User: The target is 3-dehydroquinate dehydratase from Lactobacillus, or possibly one domain of it: MNCEVRKITFDDGQVRDAFVNKQKSAAEILDYTAKLANSKHMMEWRLDCFENATQMNHVIELANEINENFPDLYLMITFRSQKNGGHTELDSEDAYLNLVKILIEFQLSDAVDIELNHTSDRVEDLIACAHRQNMHVSQSEF

The starting binder is a nanobody: DVQLQASGGGSVQAGGSLRLSCVASQNITDDNLMGWYRQVPGSQRERVALIYDTFTLYAGSVEGRFTISRDNAKNSIYLQMNNLKPEDSAVYYCRADLDGEYWGQGTQVTVSS

This is the structural model for those sequences.
């Protein structure tokens, strides 16, 4: 199993090393998380690689399970849209923005990735929403 | 334009119950994020409850006492409020994320000790 590590720069200037989880099934995602969660490290969950990424009920259930089983893990959720090289196609820009809004509003993670190459006022609203939730933001440019 | 009509507020003794209703003027689905917020004068509006599909999130101060629910056939969400306390007194606003973010005009809840 290859262990990918990435440096994440948040919009407040903090930098963290993150293990990247690109597993496909819920069981594989949890097993990979368990191998990495024996430390104080951050994990980036690449949600676009999850086989049920477009089924928001499955996403919320799995996020809750990660948070329950690994309460000391610093979790970032990243949905990489298809136009930016991600693995799951969404029907529209609205679908991407709404998915990210649910991640933020339901407080599913400690940090979230927000792609900047979408409608700018919608992106600005998501960033503000995440900050109000005390959620760290990785702003991705493409 | 989308309209949200909140109702069901009123005055009640501590320990009592109220049920709030919010009716949307357009169809709602399980994929719409909806919720209840509350505000006392001089304070910021605070989140009380959210619903999306089958998932709910509650403020810690109301968990176990309040229940949010949705009836898509009636274009409505509800907030069942049990074991009310004086600190629950506020104007309650419903929110819906449809083709934009919409807010109801609010309904007053007053809980006397």
């Amino acid at each position: 199993m290859n262990c990918e590590v990435r440096k994440i720069t948040f919009d407040d200037g903090q930098v963290r090393d993150a293990f990247v989880n690109k597993q496909k099934s819920a069981a594989e995602i949890l097993d990979y998380t368990a191998k990495l969660a024996n430390s104080k490290h951050m994990m980036e969950w690449r949600l676009d690689c999850f086989e049920n990424a477009t089924q928001m009920n499955h996403v919320i259930e799995l996020a809750n399970e990660i948070n329950e089983n690994f309460p000391d893990l610093y979790l970032m959720i990243t949905f990489r849209s298809q136009k930016n090289g991600g693995h799951t196609e969404l029907d529209s820009e609205d679908a991407y923005l709404n998915l990210v809004k649910i991640l933020i509003e339901f407080q599913l993670s400690d940090a979230v990735d927000i792609e900047l190459n979408h409608t700018s006022d919608r992106v600005e609203d998501l960033i503000a929403c995440a900050h109000r939730q005390n959620m760290h933001v990785s702003q991705s440019e493409f | 334009d989308v309209q949200l009509q909140a109702s069901g507020g009123g005055s009640v003794q501590a320990g009592g119950s109220l049920r709030l209703s919010c009716v949307a003027s357009q169809n709602i689905t399980d994929d719409n994020l909806m919720g209840w917020y509350r505000q006392v004068p001089g304070s910021q509006r605070e989140r009380v409850a959210l619903i999306y599909d089958t998932f709910t999130l509650y403020a810690g101060s109301v968990e176990g006492r309040f229940t949010i629910s949705r009836d898509n056939a009636k274009n409505s969400i509800y907030l069942q409020m049990n074991n009310l306390k004086p600190e629950d007194s506020a104007v309650y606003y419903c929110r819906a994320d449809l083709d934009g973010e919409y807010w109801g005009q609010g309904t007053q809840v007053t809980v006397s000790s």

Where do they meet?

Advisor: On a mostly helical surface. The binder's L33 in CDR1 and L50, Y52, F55 and L57 in CDR2 cover a hydrophobic patch formed by the target's M56, I60, I102 and F106. In CDR3, R95 and D97 form salt bridges with the target's E105 and K101, respectively, while framework R47 hydrogen-bonds to the target's Q133 and E105 backbone.

Numbering runs sequentially along each chain, without an antibody scheme, and all mutations are in the binder. Every structure and effect here is computed by prediction, not measured.

User: Would you expect L33D with Y52T to help the binder engage the target?

Advisor: No, the pair should hinder engagement greatly. Both original side chains lie against the target's I102 and F106, and the variant cannot be placed reliably. Adding a charge and removing a ring probably spoils the hydrophobic fit, though the two effects cannot be separated.

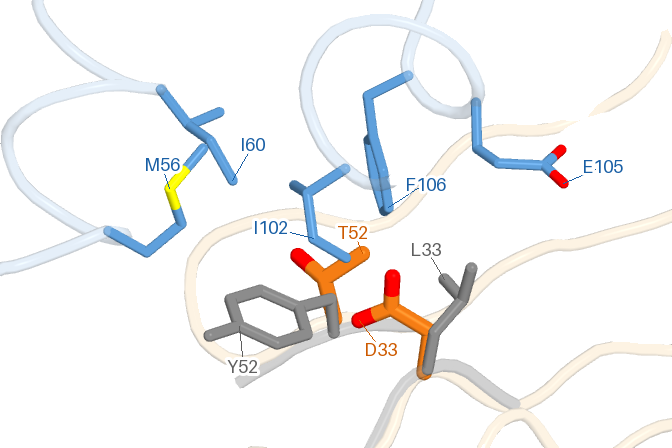
L33D and Y52T are overlaid on the earlier pose near the target's I102 and F106, with old side chains gray, new ones orange and target residues blue. In every panel, a dashed line is a polar contact in that particular model; the text counts only contacts that most of the models share.

User: Should Y52F with R95Y be considered a downgrade from the running best?

Advisor: Yes, a large predicted downgrade, with no dependable pose. Phenylalanine keeps the ring at 52, but tyrosine at 95 cannot replace the salt bridge to the target's E105. That loss is a plausible cause, although the missing hydroxyl at 52 could also matter.

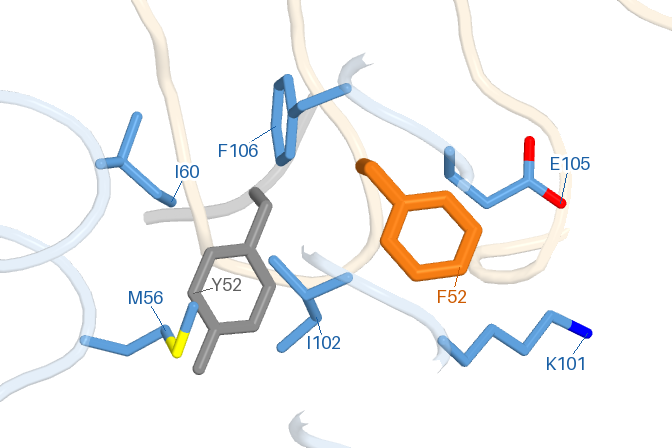
Y52F is shown with the target's M56, I60, I102 and F106.

User: Is the L33I variant predicted to bind more tightly than the running best?

Advisor: Yes, more tightly in the model, and it becomes the running best. Leucine touches the target's I102, E105 and F106, whereas isoleucine here touches only I102. The contacts do not explain the gain; perhaps the branched shape seats the loop better.

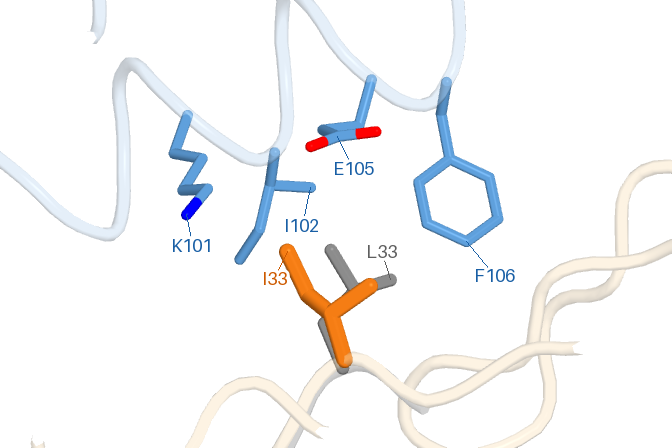
L33I is shown with the target's K101, I102, E105 and F106.

User: Does L57K hurt predicted binding?

Advisor: Yes, it is expected to hurt badly. Lysine keeps leucine's contacts with the target's F106 and Q107 and adds a hydrogen bond to Q107. A charge beside the F106 ring may cost more than that bond returns.

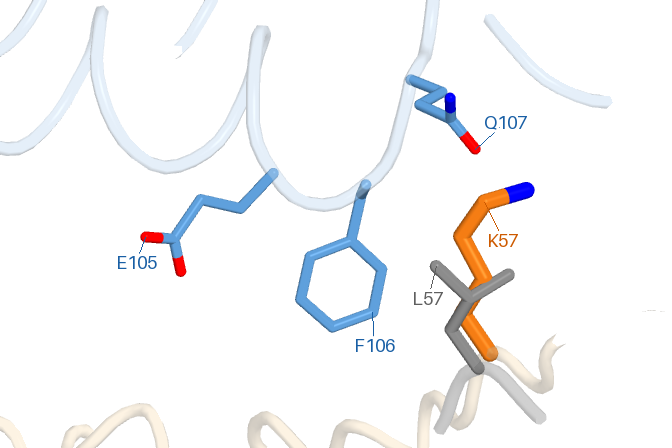
L57K is shown with the target's E105, F106 and Q107.

User: My colleague expects the R95G variant to bind more poorly than the running best. Is that so?

Advisor: Yes, it is predicted to bind far more poorly. Glycine removes the salt bridge to the target's E105, and the model finds no settled placement. Arginine seems valuable here despite lying near the target's positive K101.

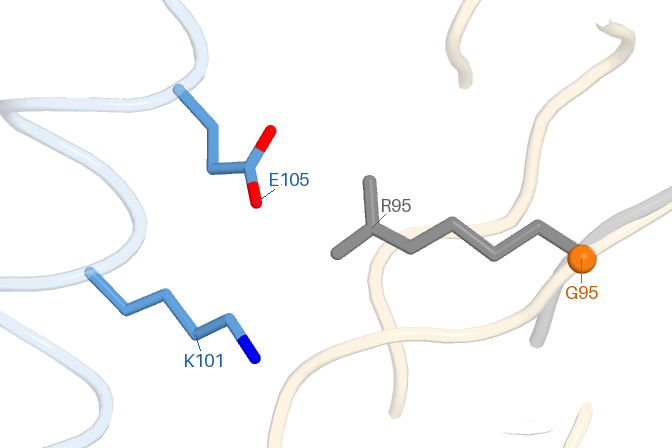
R95G is overlaid on the earlier pose beside the target's K101 and E105.

User: Is complex formation favoured or disfavoured by L98R with D99S?

Advisor: Favoured, by prediction, and both join L33I in the running best. Neither original CDR3 residue holds a lasting contact, nor does the new arginine, but S99 hydrogen-bonds to the target's D94 and N98. A neutral hydroxyl plausibly suits the acidic D94 better than aspartate does, though neither mutation is tested alone.

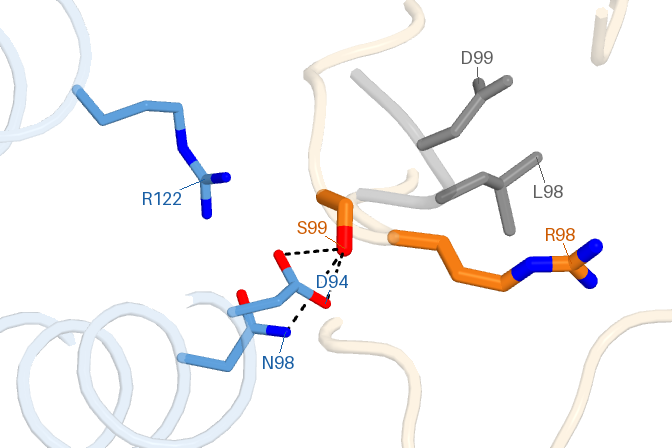
L98R and D99S are shown with the target's D94, N98 and R122.

User: Would you expect R95N with S99D to help engagement?

Advisor: No, they should hinder it. Asparagine loses the salt bridge to the target's E105. The restored aspartate hydrogen-bonds to the target's N98 but puts negative charge beside D94. Either change could be costly, and a new salt bridge from the binder's E101 to the target's K101 does not compensate.

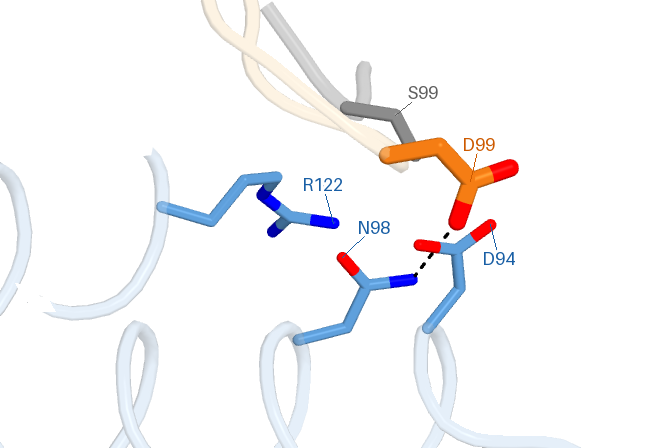
S99D is shown with the target's D94, N98 and R122.

User: Is I33V with T56M a downgrade?

Advisor: Yes, a severe one in the prediction, leaving the pose uncertain. In the running best, I33 rests against the target's K101, I102 and E105, while the binder's T56 only grazes F106. Valine may underfill its space, or methionine may crowd CDR2.

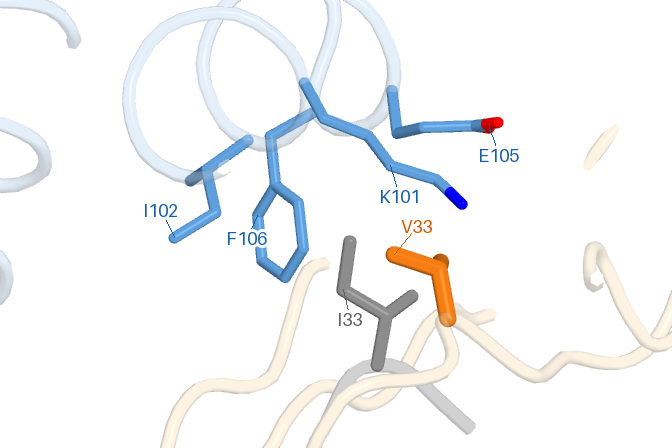
I33V is shown with the target's K101, I102, E105 and F106.

User: Should Y52D with R95N bind more tightly than the running best?

Advisor: No, it is predicted to bind much less tightly, with no trustworthy placement. Aspartate replaces a ring that spans the target's hydrophobic patch, and asparagine gives up the E105 salt bridge. R95N does less harm when paired with S99D, which suggests that a charge at 52 adds to the damage.

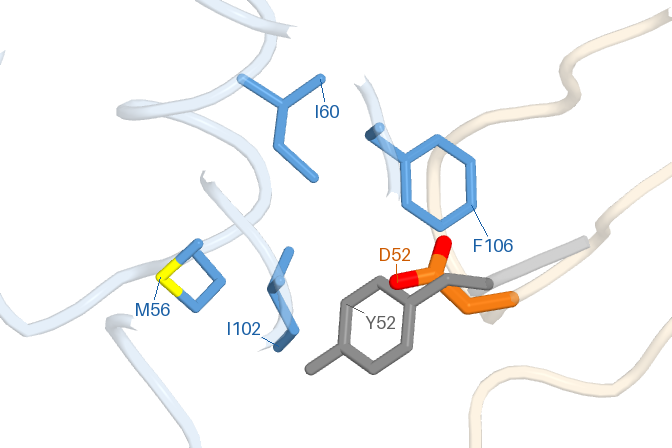
Y52D is overlaid on the earlier pose near the target's M56, I60, I102 and F106.

User: Does I51L with D97G hurt binding?

Advisor: Yes, predicted binding suffers greatly. Either residue at 51 just brushes the target's F106, but glycine loses aspartate's salt bridge to K101. The binder's I33 also loses touch with the target's E105, and S99 with D94. Glycine may loosen CDR3, though I51L could contribute.

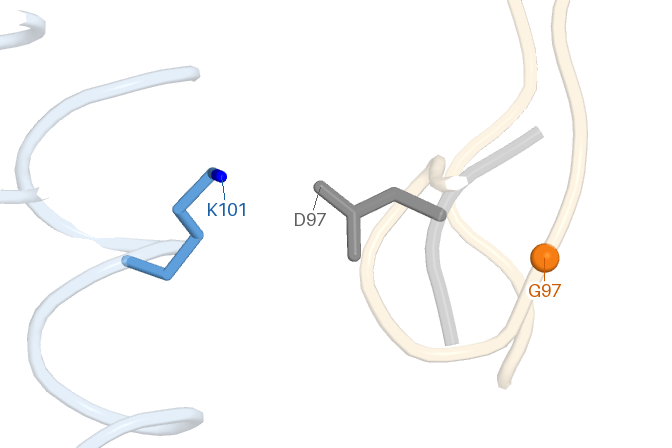
D97G is shown with the target's K101.

User: My colleague expects L57K to weaken the current running best too. Do you agree?

Advisor: Yes, binding is again predicted to be weaker, though less drastically. Lysine keeps the contacts with the target's F106 and Q107 and gains the Q107 hydrogen bond, while the binder's S99 loses its bond to the target's N98. Both backgrounds favour leucine at this edge of the patch.

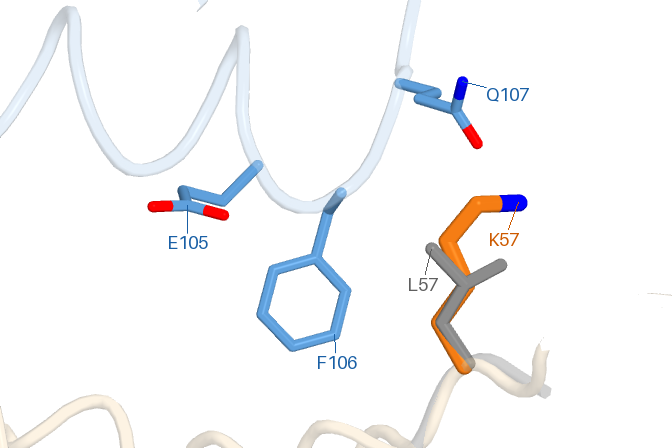
L57K is shown beside the target's E105, F106 and Q107.

User: Is complex formation favoured or disfavoured by I51T with Y52F?

Advisor: Strongly disfavoured in the model. Threonine skims the target's F106 as isoleucine does, and phenylalanine touches the same hydrophobic residues as tyrosine, so the contacts offer no explanation. I51 may support the shape of CDR2, or the tyrosine hydroxyl may matter.

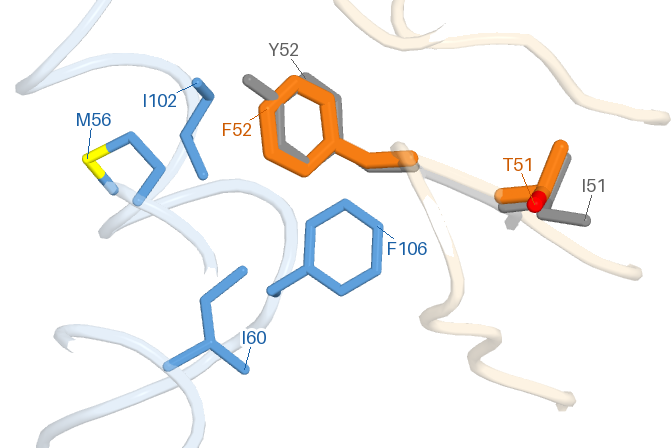
I51T and Y52F are shown with the target's M56, I60, I102 and F106.

User: Would you expect T54K with D97S to help engagement?

Advisor: Yes, they should help, and both enter the running best. T54 has no stable contact, whereas K54 forms a salt bridge with the target's E61. S97 trades the salt bridge to K101 for a hydrogen bond and removes a negative charge near the target's E105.

The target's K101 also gains a backbone hydrogen bond from the binder's R98 and a salt bridge from its E101, although S99 loses its bond to the target's N98. Better charge matching probably helps, but the credit belongs to the pair.

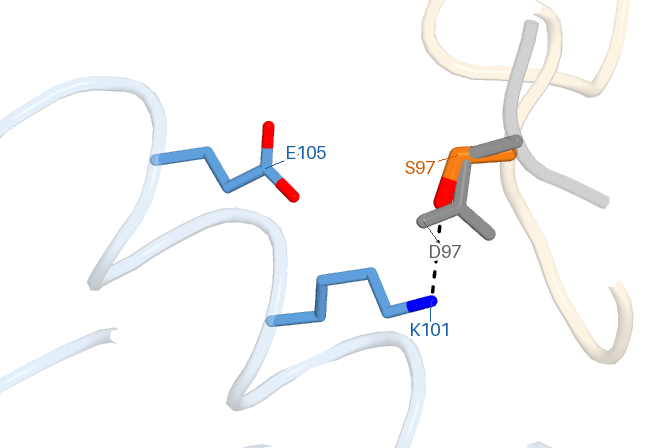
D97S is shown with the target's K101 and E105.

User: Should F55I count as a downgrade?

Advisor: Yes, a predicted downgrade. Phenylalanine lies against the target's N57, I60 and E61; isoleucine keeps N57 and I60 but touches F106 instead of E61. The binder's K54 loses its salt bridge, Y52 its contact with I60, and L57 its contact with Q107. The branched side chain may shift CDR2.

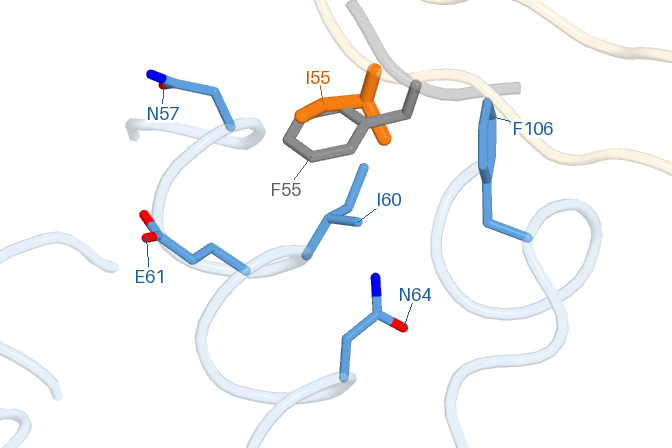
F55I is shown with the target's N57, I60, E61 and F106.

User: Is Y52A with F55S expected to bind more tightly?

Advisor: No, less tightly by prediction. Without the rings, A52 reaches only the target's F106 and S55 only I60, and the K54 salt bridge disappears. New hydrogen bonds from the binder's D31 to the target's N98 and from R47 to Q107 apparently cannot offset the lost hydrophobic cover.

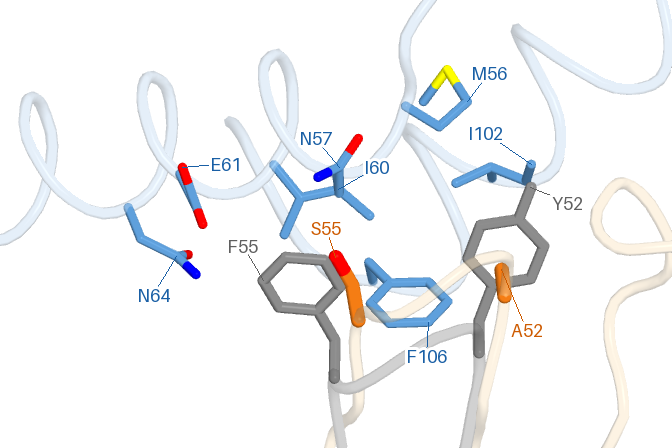
Y52A and F55S are shown with the target's M56, I60, I102 and F106.

User: Does F55Q hurt binding?

Advisor: No, predicted binding is essentially unchanged, and the running best keeps phenylalanine. Glutamine still lies against the target's N57 and I60 and hydrogen-bonds to the N57 backbone. The binder's D53 and K54 also bond to N57. These gains seem to balance the loss of the K54 salt bridge and some hydrophobic contact.

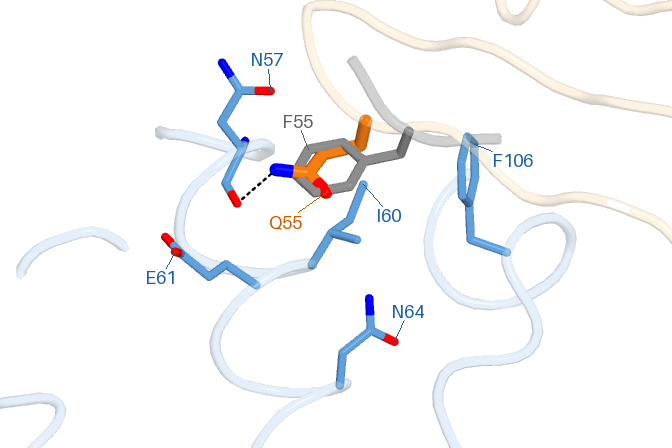
F55Q is shown with the target's N57, I60 and E61.

User: My colleague thinks the E101Y variant binds more poorly. What is your view?

Advisor: The prediction agrees, by a wide margin. The binder's E101 in CDR3 forms a salt bridge with the target's K101, despite sitting near E105. Tyrosine hydrogen-bonds to E105 instead, which seems a poor exchange for the charge pair.

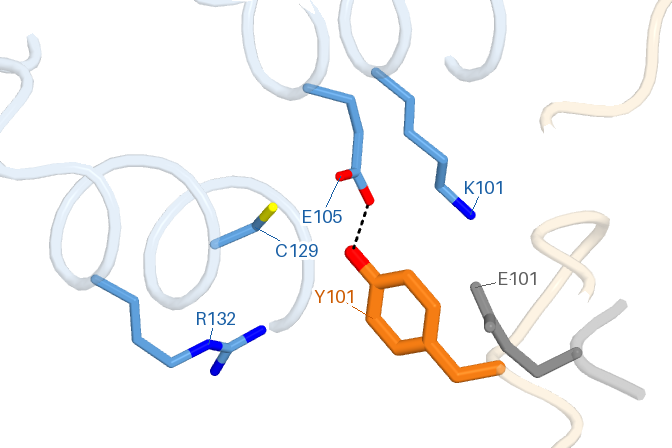
E101Y is shown with the target's K101, E105, C129 and R132.

User: Is complex formation favoured or disfavoured by I33K?

Advisor: Heavily disfavoured in the prediction, with no reliable pose. Isoleucine nestles against the target's K101, I102, E105 and F106. Lysine would probably bury a charge against the hydrophobic residues and close to the positive K101.

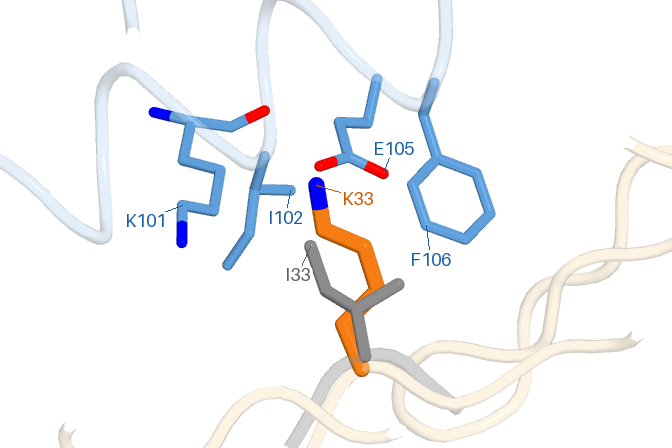
I33K is overlaid on the earlier pose near the target's K101, I102, E105 and F106.

User: Which design comes out best overall?

Advisor: The one carrying L33I, T54K, D97S, L98R and D99S. It is predicted to bind far better than the start, with a confidently modelled interface: DVQLQASGGGSVQAGGSLRLSCVASQNITDDNIMGWYRQVPGSQRERVALIYDKFTLYAGSVEGRFTISRDNAKNSIYLQMNNLKPEDSAVYYCRASRSGEYWGQGTQVTVSS

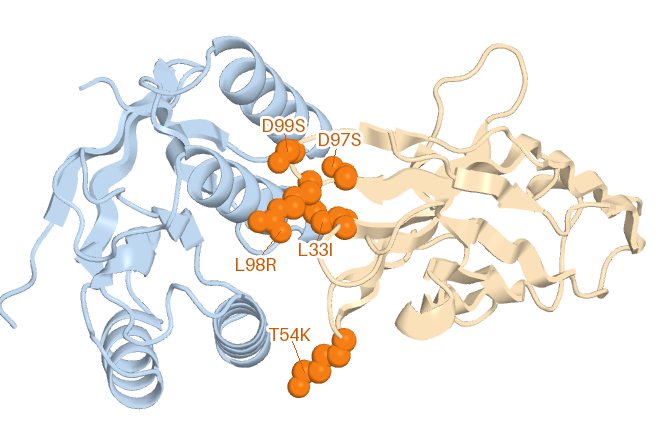
The final complex shows the target in pale blue and the binder in pale orange, with side chains that differ from the start as orange spheres.

User: So what does this target want from a binder?

Advisor: The predictions favour hydrophobic cover over the target's M56, I60, I102 and F106, supplied by the binder's I33, L50, Y52 and L57. Position 55 accepts phenylalanine or a hydrogen-bonding glutamine, but isoleucine does worse.

Around that patch, they favour matched charges: the binder's R95 with the target's E105, its E101 with K101, and its K54 with E61. Serines at 97 and 99 provide neutral hydrogen bonds to the target's K101 and D94, although these and K54 are supported only by paired mutations. Framework R47 keeps its starting hydrogen bonds but is never varied.

The predictions argue against lysine at 33 or 57 and against removing R95 or E101. Less certainly, they discourage replacing I51 or Y52, glycine at 97, and an acid facing the target's D94. An extra hydrogen bond is no guarantee of improvement when it costs a salt bridge or brings charge to the hydrophobic patch.